# Mutating a minibinder against a VapC family toxin

The target was a VapC family toxin from a type II toxin-antitoxin system of Saprospirales.

Target sequence: MLIDSNIIIIASKLTNIGVLNYLKKREKALCASIVSKIEVLGYHQLKQVEKEFLNNFFNAIPILQLDAVVAEKAIELRQRKPLSLADSILAATALVNNLPLFTDNIKDYAGIKGLKLISVDDALSSS

Starting binder: SSPEMDKRFKAGMEEFRQKAKNMTPEEIAEYGRAMLLVGVVTASDELFEEMQRLKKELLEEAQ

The predicted pose of the binder on its target:
Amino acid sequence: MLIDSNIIIIASKLTNIGVLNYLKKREKALCASIVSKIEVLGYHQLKQVEKEFLNNFFNAIPILQLDAVVAEKAIELRQRKPLSLADSILAATALVNNLPLFTDNIKDYAGIKGLKLISVDDALSSS
Amino acid sequence: SSPEMDKRFKAGMEEFRQKAKNMTPEEIAEYGRAMLLVGVVTASDELFEEMQRLKKELLEEAQ
């Protein structure tokens, strides 16, 4: 399961305990894109203690790289739909690796063929 | 998680307890949320639940 940057931010700052419990049940299946690591750890308002804990979190899960295959897929997606650079890389990473994407912004990814999405509402209903 | 990860996490929980004495309720909540996120991938199910209880306890004491 590929975790959106925004889910990590929400879990670290405005935590819904149901989201944390959902992630805990799937701890061995969690991964993130290198884009999400950059976005989360690069946030300029991050307190030092938050940065230390978030760095430990990213060090404990697989970090999927932006390689040429993912980049080509992201290019195709951006040509079809107005996607941010980060969203295109996340969607492309999920598609290339056959992973569901966990996000709180379902509609940002709507209409992308073959992309499996998990919403916060889906996660809370299944827990 | 592993026994070594659990020992480190448990030591972090004790450190949190000590640091919380000089924190605002908002700071305790933020620190606790960050620890819980790390605990998703580093703590056993038992320690993860203990961390949730510790956060709640420290918030109540700070009021």

None of these binders was made or tested; all structures and binding effects are predictions.

## 1. Positions 33 and 34

With asparagine in place of Arg33 and leucine in place of Ala34, both in the binder's second helix, predicted binding improved. Ala34 had reached only the target's Phe53, whereas leucine also met Ser12, Glu50 and Leu54. Asn33 kept arginine's hydrogen bond to the backbone of target Lys13 and added one to that of Ser12. Either mutation could have been responsible, and both entered the reference, the best design so far.

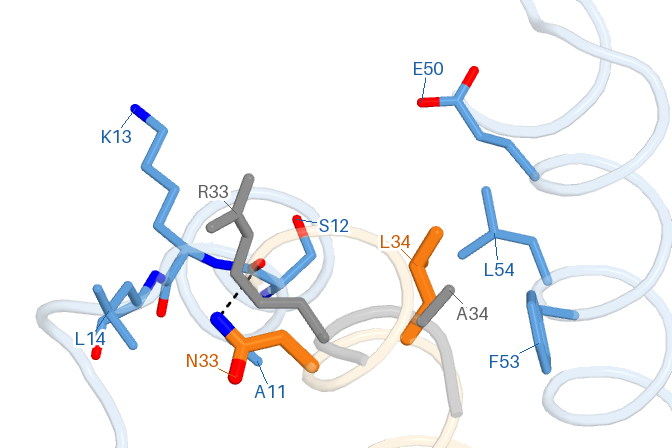
Asn33 and Leu34 near target Ser12, Lys13 and Phe53, with old side chains gray, new ones orange and target residues blue. Throughout, dashed lines are the polar contacts of just the one model drawn; a bond that most other predictions lack is treated as absent in the text.

## 2. Positions 36 and 48

Relative to the reference, asparagine in place of Leu36 with aspartate in place of Phe48 was predicted to bind about the same. Both mutations gave up hydrophobic contact with the target's Leu20. Asp48, in the third helix, formed a salt bridge with target Lys24, which may have compensated. Neither was kept.

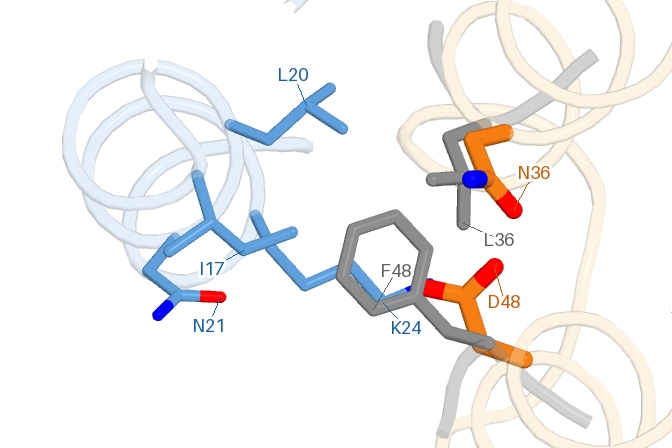
Asn36 and Asp48 near target Leu20 and Lys24.

## 3. Positions 38 and 45

The next variant had tryptophan in place of Val38 and tyrosine in place of Asp45, and its computed binding was on par with the reference. Tryptophan retained valine's contact with the target's Phe53 but lost Asn56. Tyr45 lay against target Lys24, giving up both a salt bridge to it and an unfavorable approach to Glu27. The reference stood.

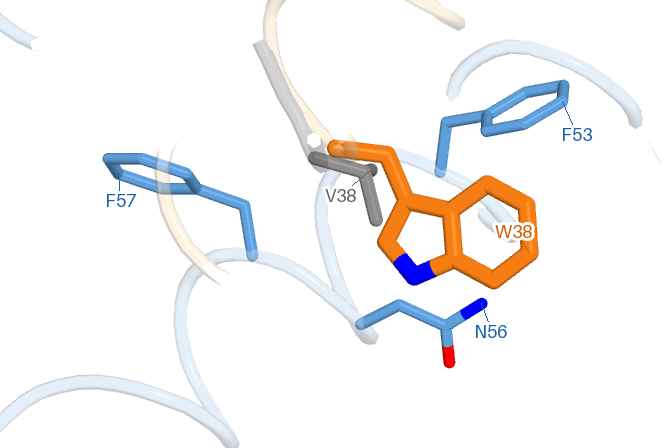
Tryptophan in place of Val38, with target Phe53, Asn56 and Phe57.

## 4. Positions 30 and 33

Introducing phenylalanine in place of Glu30 and serine in place of Asn33 left predicted binding essentially unchanged. The ring rested against the target's Glu50, removing a like-charge pairing. Serine still touched target Ser12 and Lys13 but lacked asparagine's hydrogen bonds to their backbone. A gain and a loss may have cancelled, and the pair was dropped.

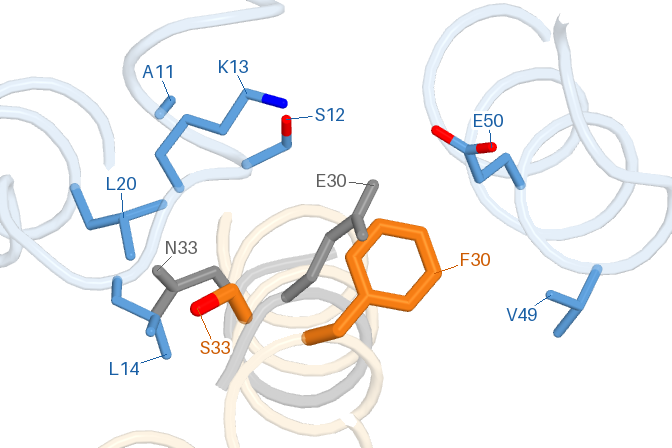
Phe30 and Ser33 near target Ser12, Lys13 and Glu50.

## 5. Position 48

Tyrosine in place of Phe48 was expected to bind about as well as the reference. The ring stayed against the target's Lys24, and tyrosine gained a hydrogen bond to Asn21 while losing contact with Leu20. That looked like an even trade, and phenylalanine stayed.

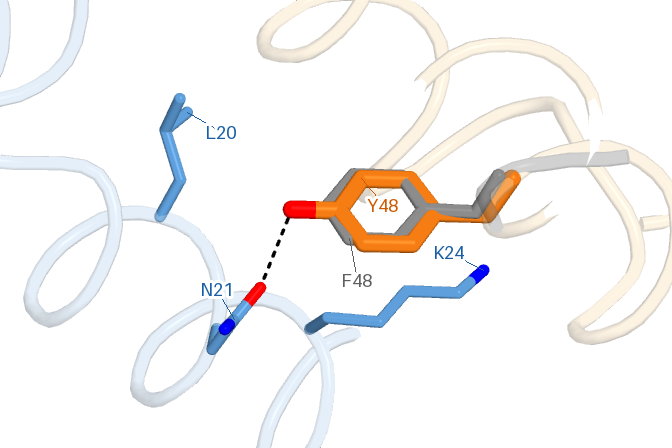
Tyrosine in place of Phe48, with target Leu20, Asn21 and Lys24.

## 6. Positions 30 and 34

For the variant with tyrosine in place of Glu30 and glutamine in place of Leu34, modelled binding was weaker than the reference's. Tyr30 replaced the like-charge pairing with a hydrogen bond to the target's Glu50. Gln34, however, kept only target Phe53, losing Ser12, Glu50 and Leu54. Since a ring at 30 had been tolerated in step 4, I suspect the polar amide beside this hydrophobic patch. Both were discarded.

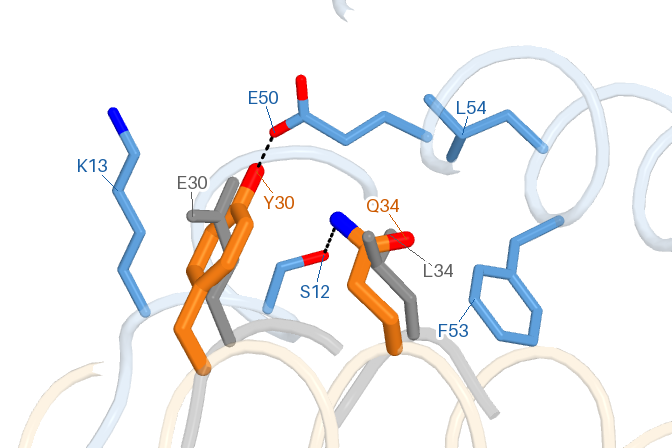
Tyr30 and Gln34 near target Ser12, Glu50, Phe53 and Leu54.

## 7. Positions 34 and 37

When tyrosine in place of Leu34 and alanine in place of Leu37 were introduced, predicted binding weakened. Tyrosine preserved leucine's contacts and added a hydrogen bond to the target's Glu50. Alanine only grazed target Leu20 and Phe57, where Leu37 had sat snugly. That lost packing seems the likelier cause, though tyrosine's bulk cannot be excluded. The reference was unchanged.

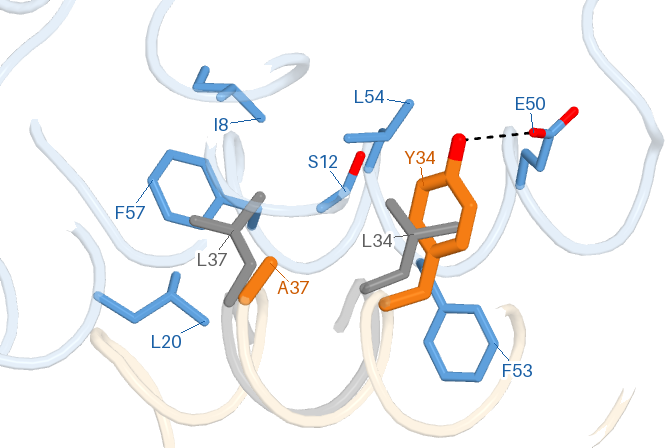
Tyr34 and Ala37 near target Leu20, Glu50, Phe53 and Phe57.

## 8. Position 52

Compared with the reference, lysine in place of Gln52 was predicted to bind better. Like glutamine, this third-helix lysine touched the target's Ile17 and hydrogen-bonded to Asn21, so its own contacts did not explain the gain. Elsewhere, binder Glu30 acquired a salt bridge to target Lys13, and binder Asn33 moved a backbone hydrogen bond from Lys13 to Leu14. Lys52 joined the reference.

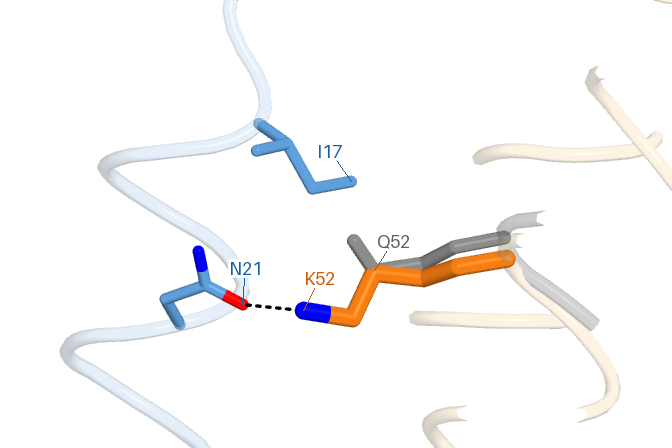
Lysine in place of Gln52, with target Ile17 and Asn21.

## 9. Position 43

With glutamate in place of Ala43, in the loop after the second helix, computed binding was weaker than that of the reference. Alanine's backbone had hydrogen-bonded to the target's Lys24. Glutamate lost that bond and merely brushed target Lys24 and Glu27. Repulsion from Glu27 may have displaced the loop, and alanine was retained.

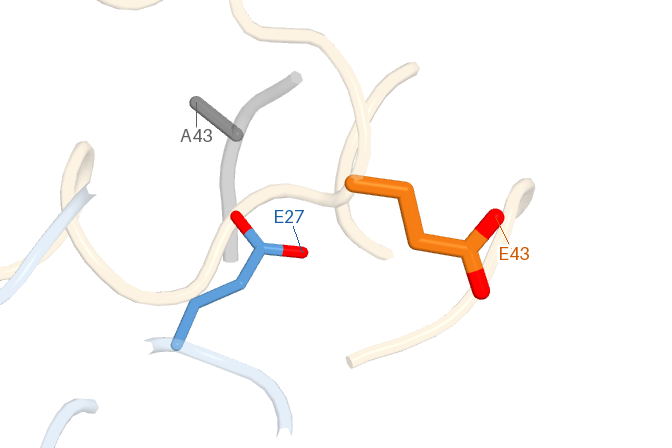
Glutamate in place of Ala43 near target Glu27, with the old binder laid onto the new pose.

## 10. Positions 30 and 33

Putting histidine in place of Glu30 and alanine in place of Asn33 made little difference to predicted binding. Histidine gave up the salt bridge to the target's Lys13 but hydrogen-bonded to Glu50 and the Ser12 backbone. Alanine kept contact with target Ser12 but lost Leu20 and asparagine's hydrogen bonds. Polar contacts had apparently just changed hands, and neither mutation was adopted.

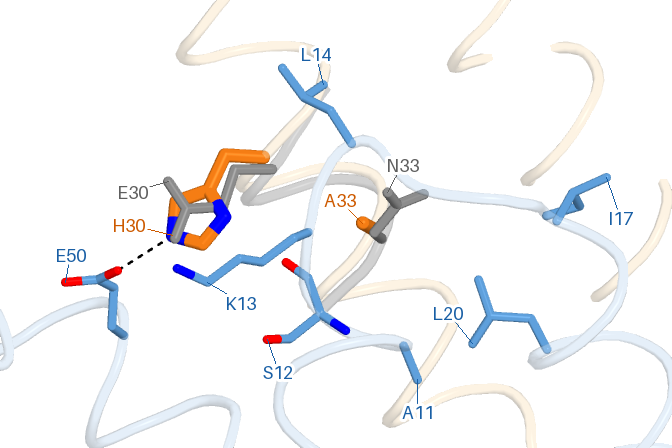
His30 and Ala33 near target Ser12, Lys13, Leu14 and Glu50.

## 11. Positions 31 and 45

Against the reference, aspartate in place of Tyr31 with glutamate in place of Asp45 was expected to bind worse. Tyr31 had covered the target's Val49 and Glu50; aspartate hardly reached Val49 and brought negative charge to an already acidic spot. Glu45 lost the salt bridge to target Lys24. That loss had been tolerated in step 3, which points tentatively to position 31. Neither was kept.

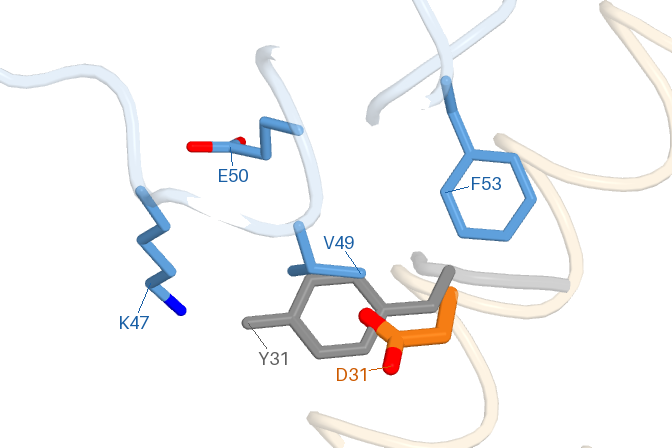
Aspartate in place of Tyr31, with target Lys47, Val49, Glu50 and Phe53.

## 12. Positions 41 and 44

The variant carrying histidine in place of Val41 and glutamate in place of Ser44 had weaker predicted binding than the reference. Histidine kept valine's contacts with the target's Ala60 and Ile61, reached Leu30 and hydrogen-bonded to the Glu27 backbone. Loop residue 44 stayed at the fringe of target Lys24. These contacts did not explain the decline, although binder residues 33, 34 and 38 lost some packing, hinting at a shifted helix. The pair was set aside.

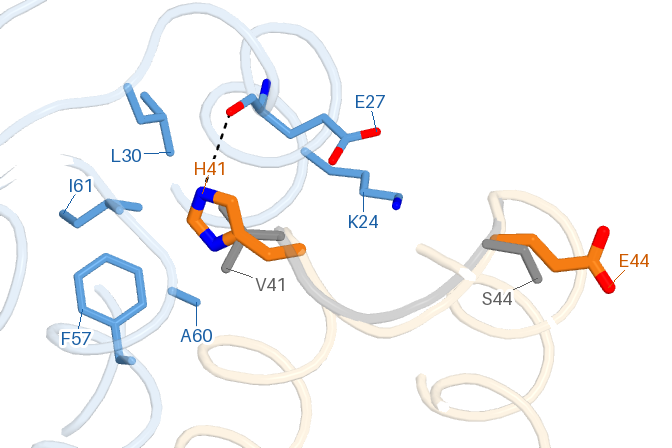
His41 and Glu44 near target Lys24, Glu27, Ala60 and Ile61.

## 13. Position 48

Introducing lysine in place of Phe48 weakened predicted binding sharply. Phenylalanine had lain against the target's Leu20 and Lys24, but the mutant could not be placed on the target reliably, so its contacts are unknown. With tyrosine and aspartate tolerated earlier, a positive charge facing Lys24 is a more plausible cause than loss of the ring alone. Phe48 remained.

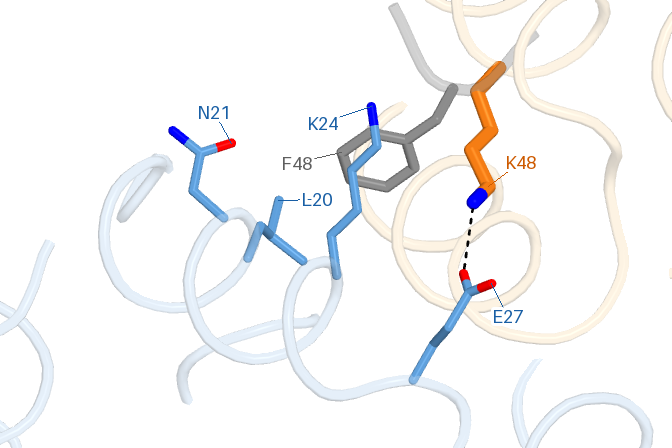
Lysine in place of Phe48, with target Leu20, Asn21, Lys24 and Glu27.

## 14. Positions 10 and 34

Relative to the reference, arginine in place of Lys10 with proline in place of Leu34 was predicted to bind better. Position 10, in the first helix, made no stable target contact before or after. Proline touched the target's Glu50 and Phe53, relinquishing Ser12 and Leu54. Meanwhile binder Glu30 left target Glu50 and Lys13 for a salt bridge with Lys47, and binder Tyr31 met Phe53. The compact, rigid proline may have reseated the helix, although similar shifts had appeared in weaker variants. Both mutations were carried forward.

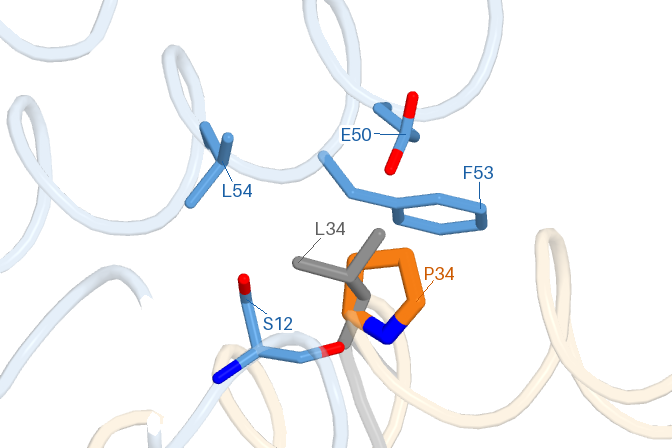
Proline in place of Leu34, with target Ser12, Glu50, Phe53 and Leu54.

## 15. Position 35

With leucine in place of Met35, modelled binding was level with the reference. Both side chains leaned on the target's Phe53, suggesting that either medium-sized hydrophobic residue could serve. Methionine stayed.

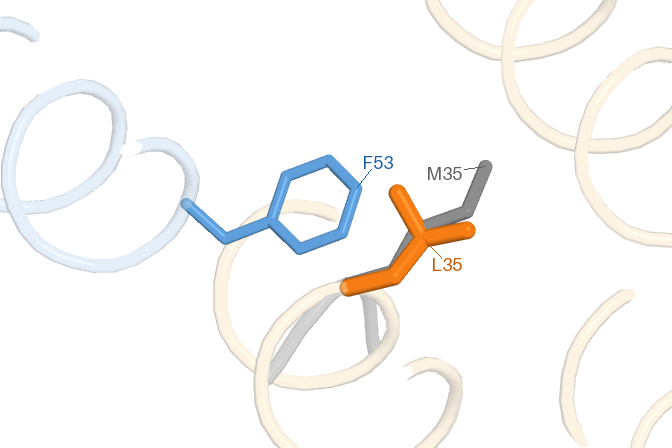
Leucine in place of Met35, with target Phe53.

## 16. Positions 12 and 34

When the binder received lysine in place of Gly12 and leucine in place of Pro34, predicted binding weakened. Its residue 12 had no lasting target contact in either form. Leucine regained the target's Ser12 and Leu54, but binder Glu30 again approached target Glu50, while binder Leu37 lost Ser12 and Val38 lost Phe57. As Arg10 was still present, this supported proline as the useful mutation of step 14, though Lys12 prevented a clean test. The reference stood.

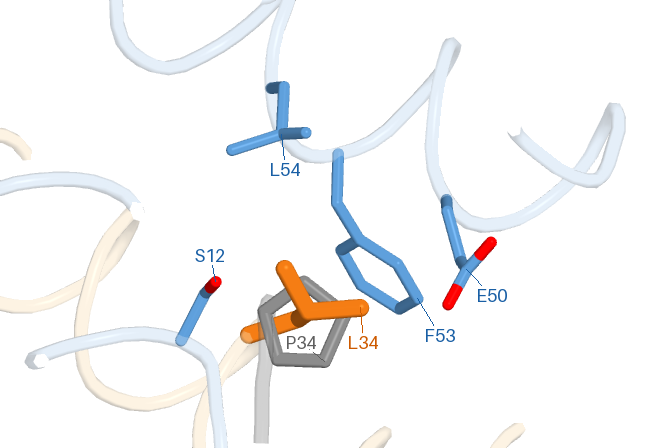
Leucine in place of Pro34, with target Ser12, Glu50, Phe53 and Leu54.

## The resulting design

The best design came from step 14 and differed from the start by Arg10, Asn33, Pro34 and Lys52. It was predicted to bind far better than the starting binder, with a confidently modelled interface.

Final binder: SSPEMDKRFRAGMEEFRQKAKNMTPEEIAEYGNPMLLVGVVTASDELFEEMKRLKKELLEEAQ

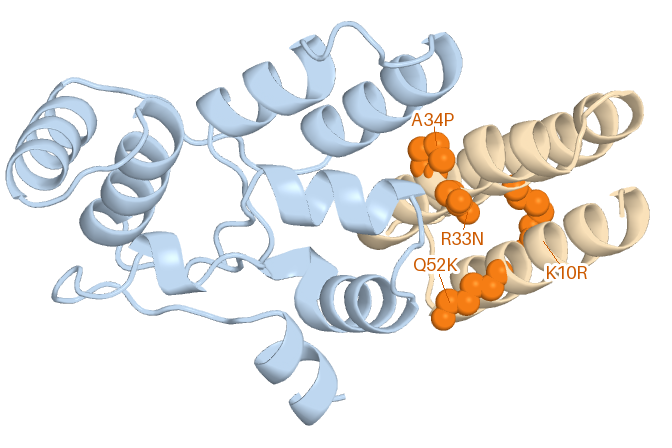
The final complex, with the target pale blue, the binder pale orange and side chains that differ from the start as orange spheres.

## What the predictions favor

The predictions favored a largely nonpolar second helix, with binder Tyr31, Pro34, Met35 and Val38 around the target's Phe53, and Leu37, Val38 and Val41 against Phe57. Position 34 did best with proline, while 37 appeared to need leucine's reach. Binder Leu36, Val40 and Phe48 covered target Leu20.

Among the polar contacts, target Lys24 hydrogen-bonded to the backbone of binder Gly39, Val40 and Ala43, and preferred an aromatic or acidic neighbor at 48. Lysine at binder position 52, facing target Asn21, was favored over glutamine. Binder Glu30 paired with target Lys47 and Asn33 with the Lys13 backbone, though both positions accepted alternatives.

The clearest things to avoid were lysine at 48 and glutamate at 43. Aspartate at 31, glutamine at 34, alanine at 37 and histidine at 41 were also suspect, but each was tried only alongside another mutation.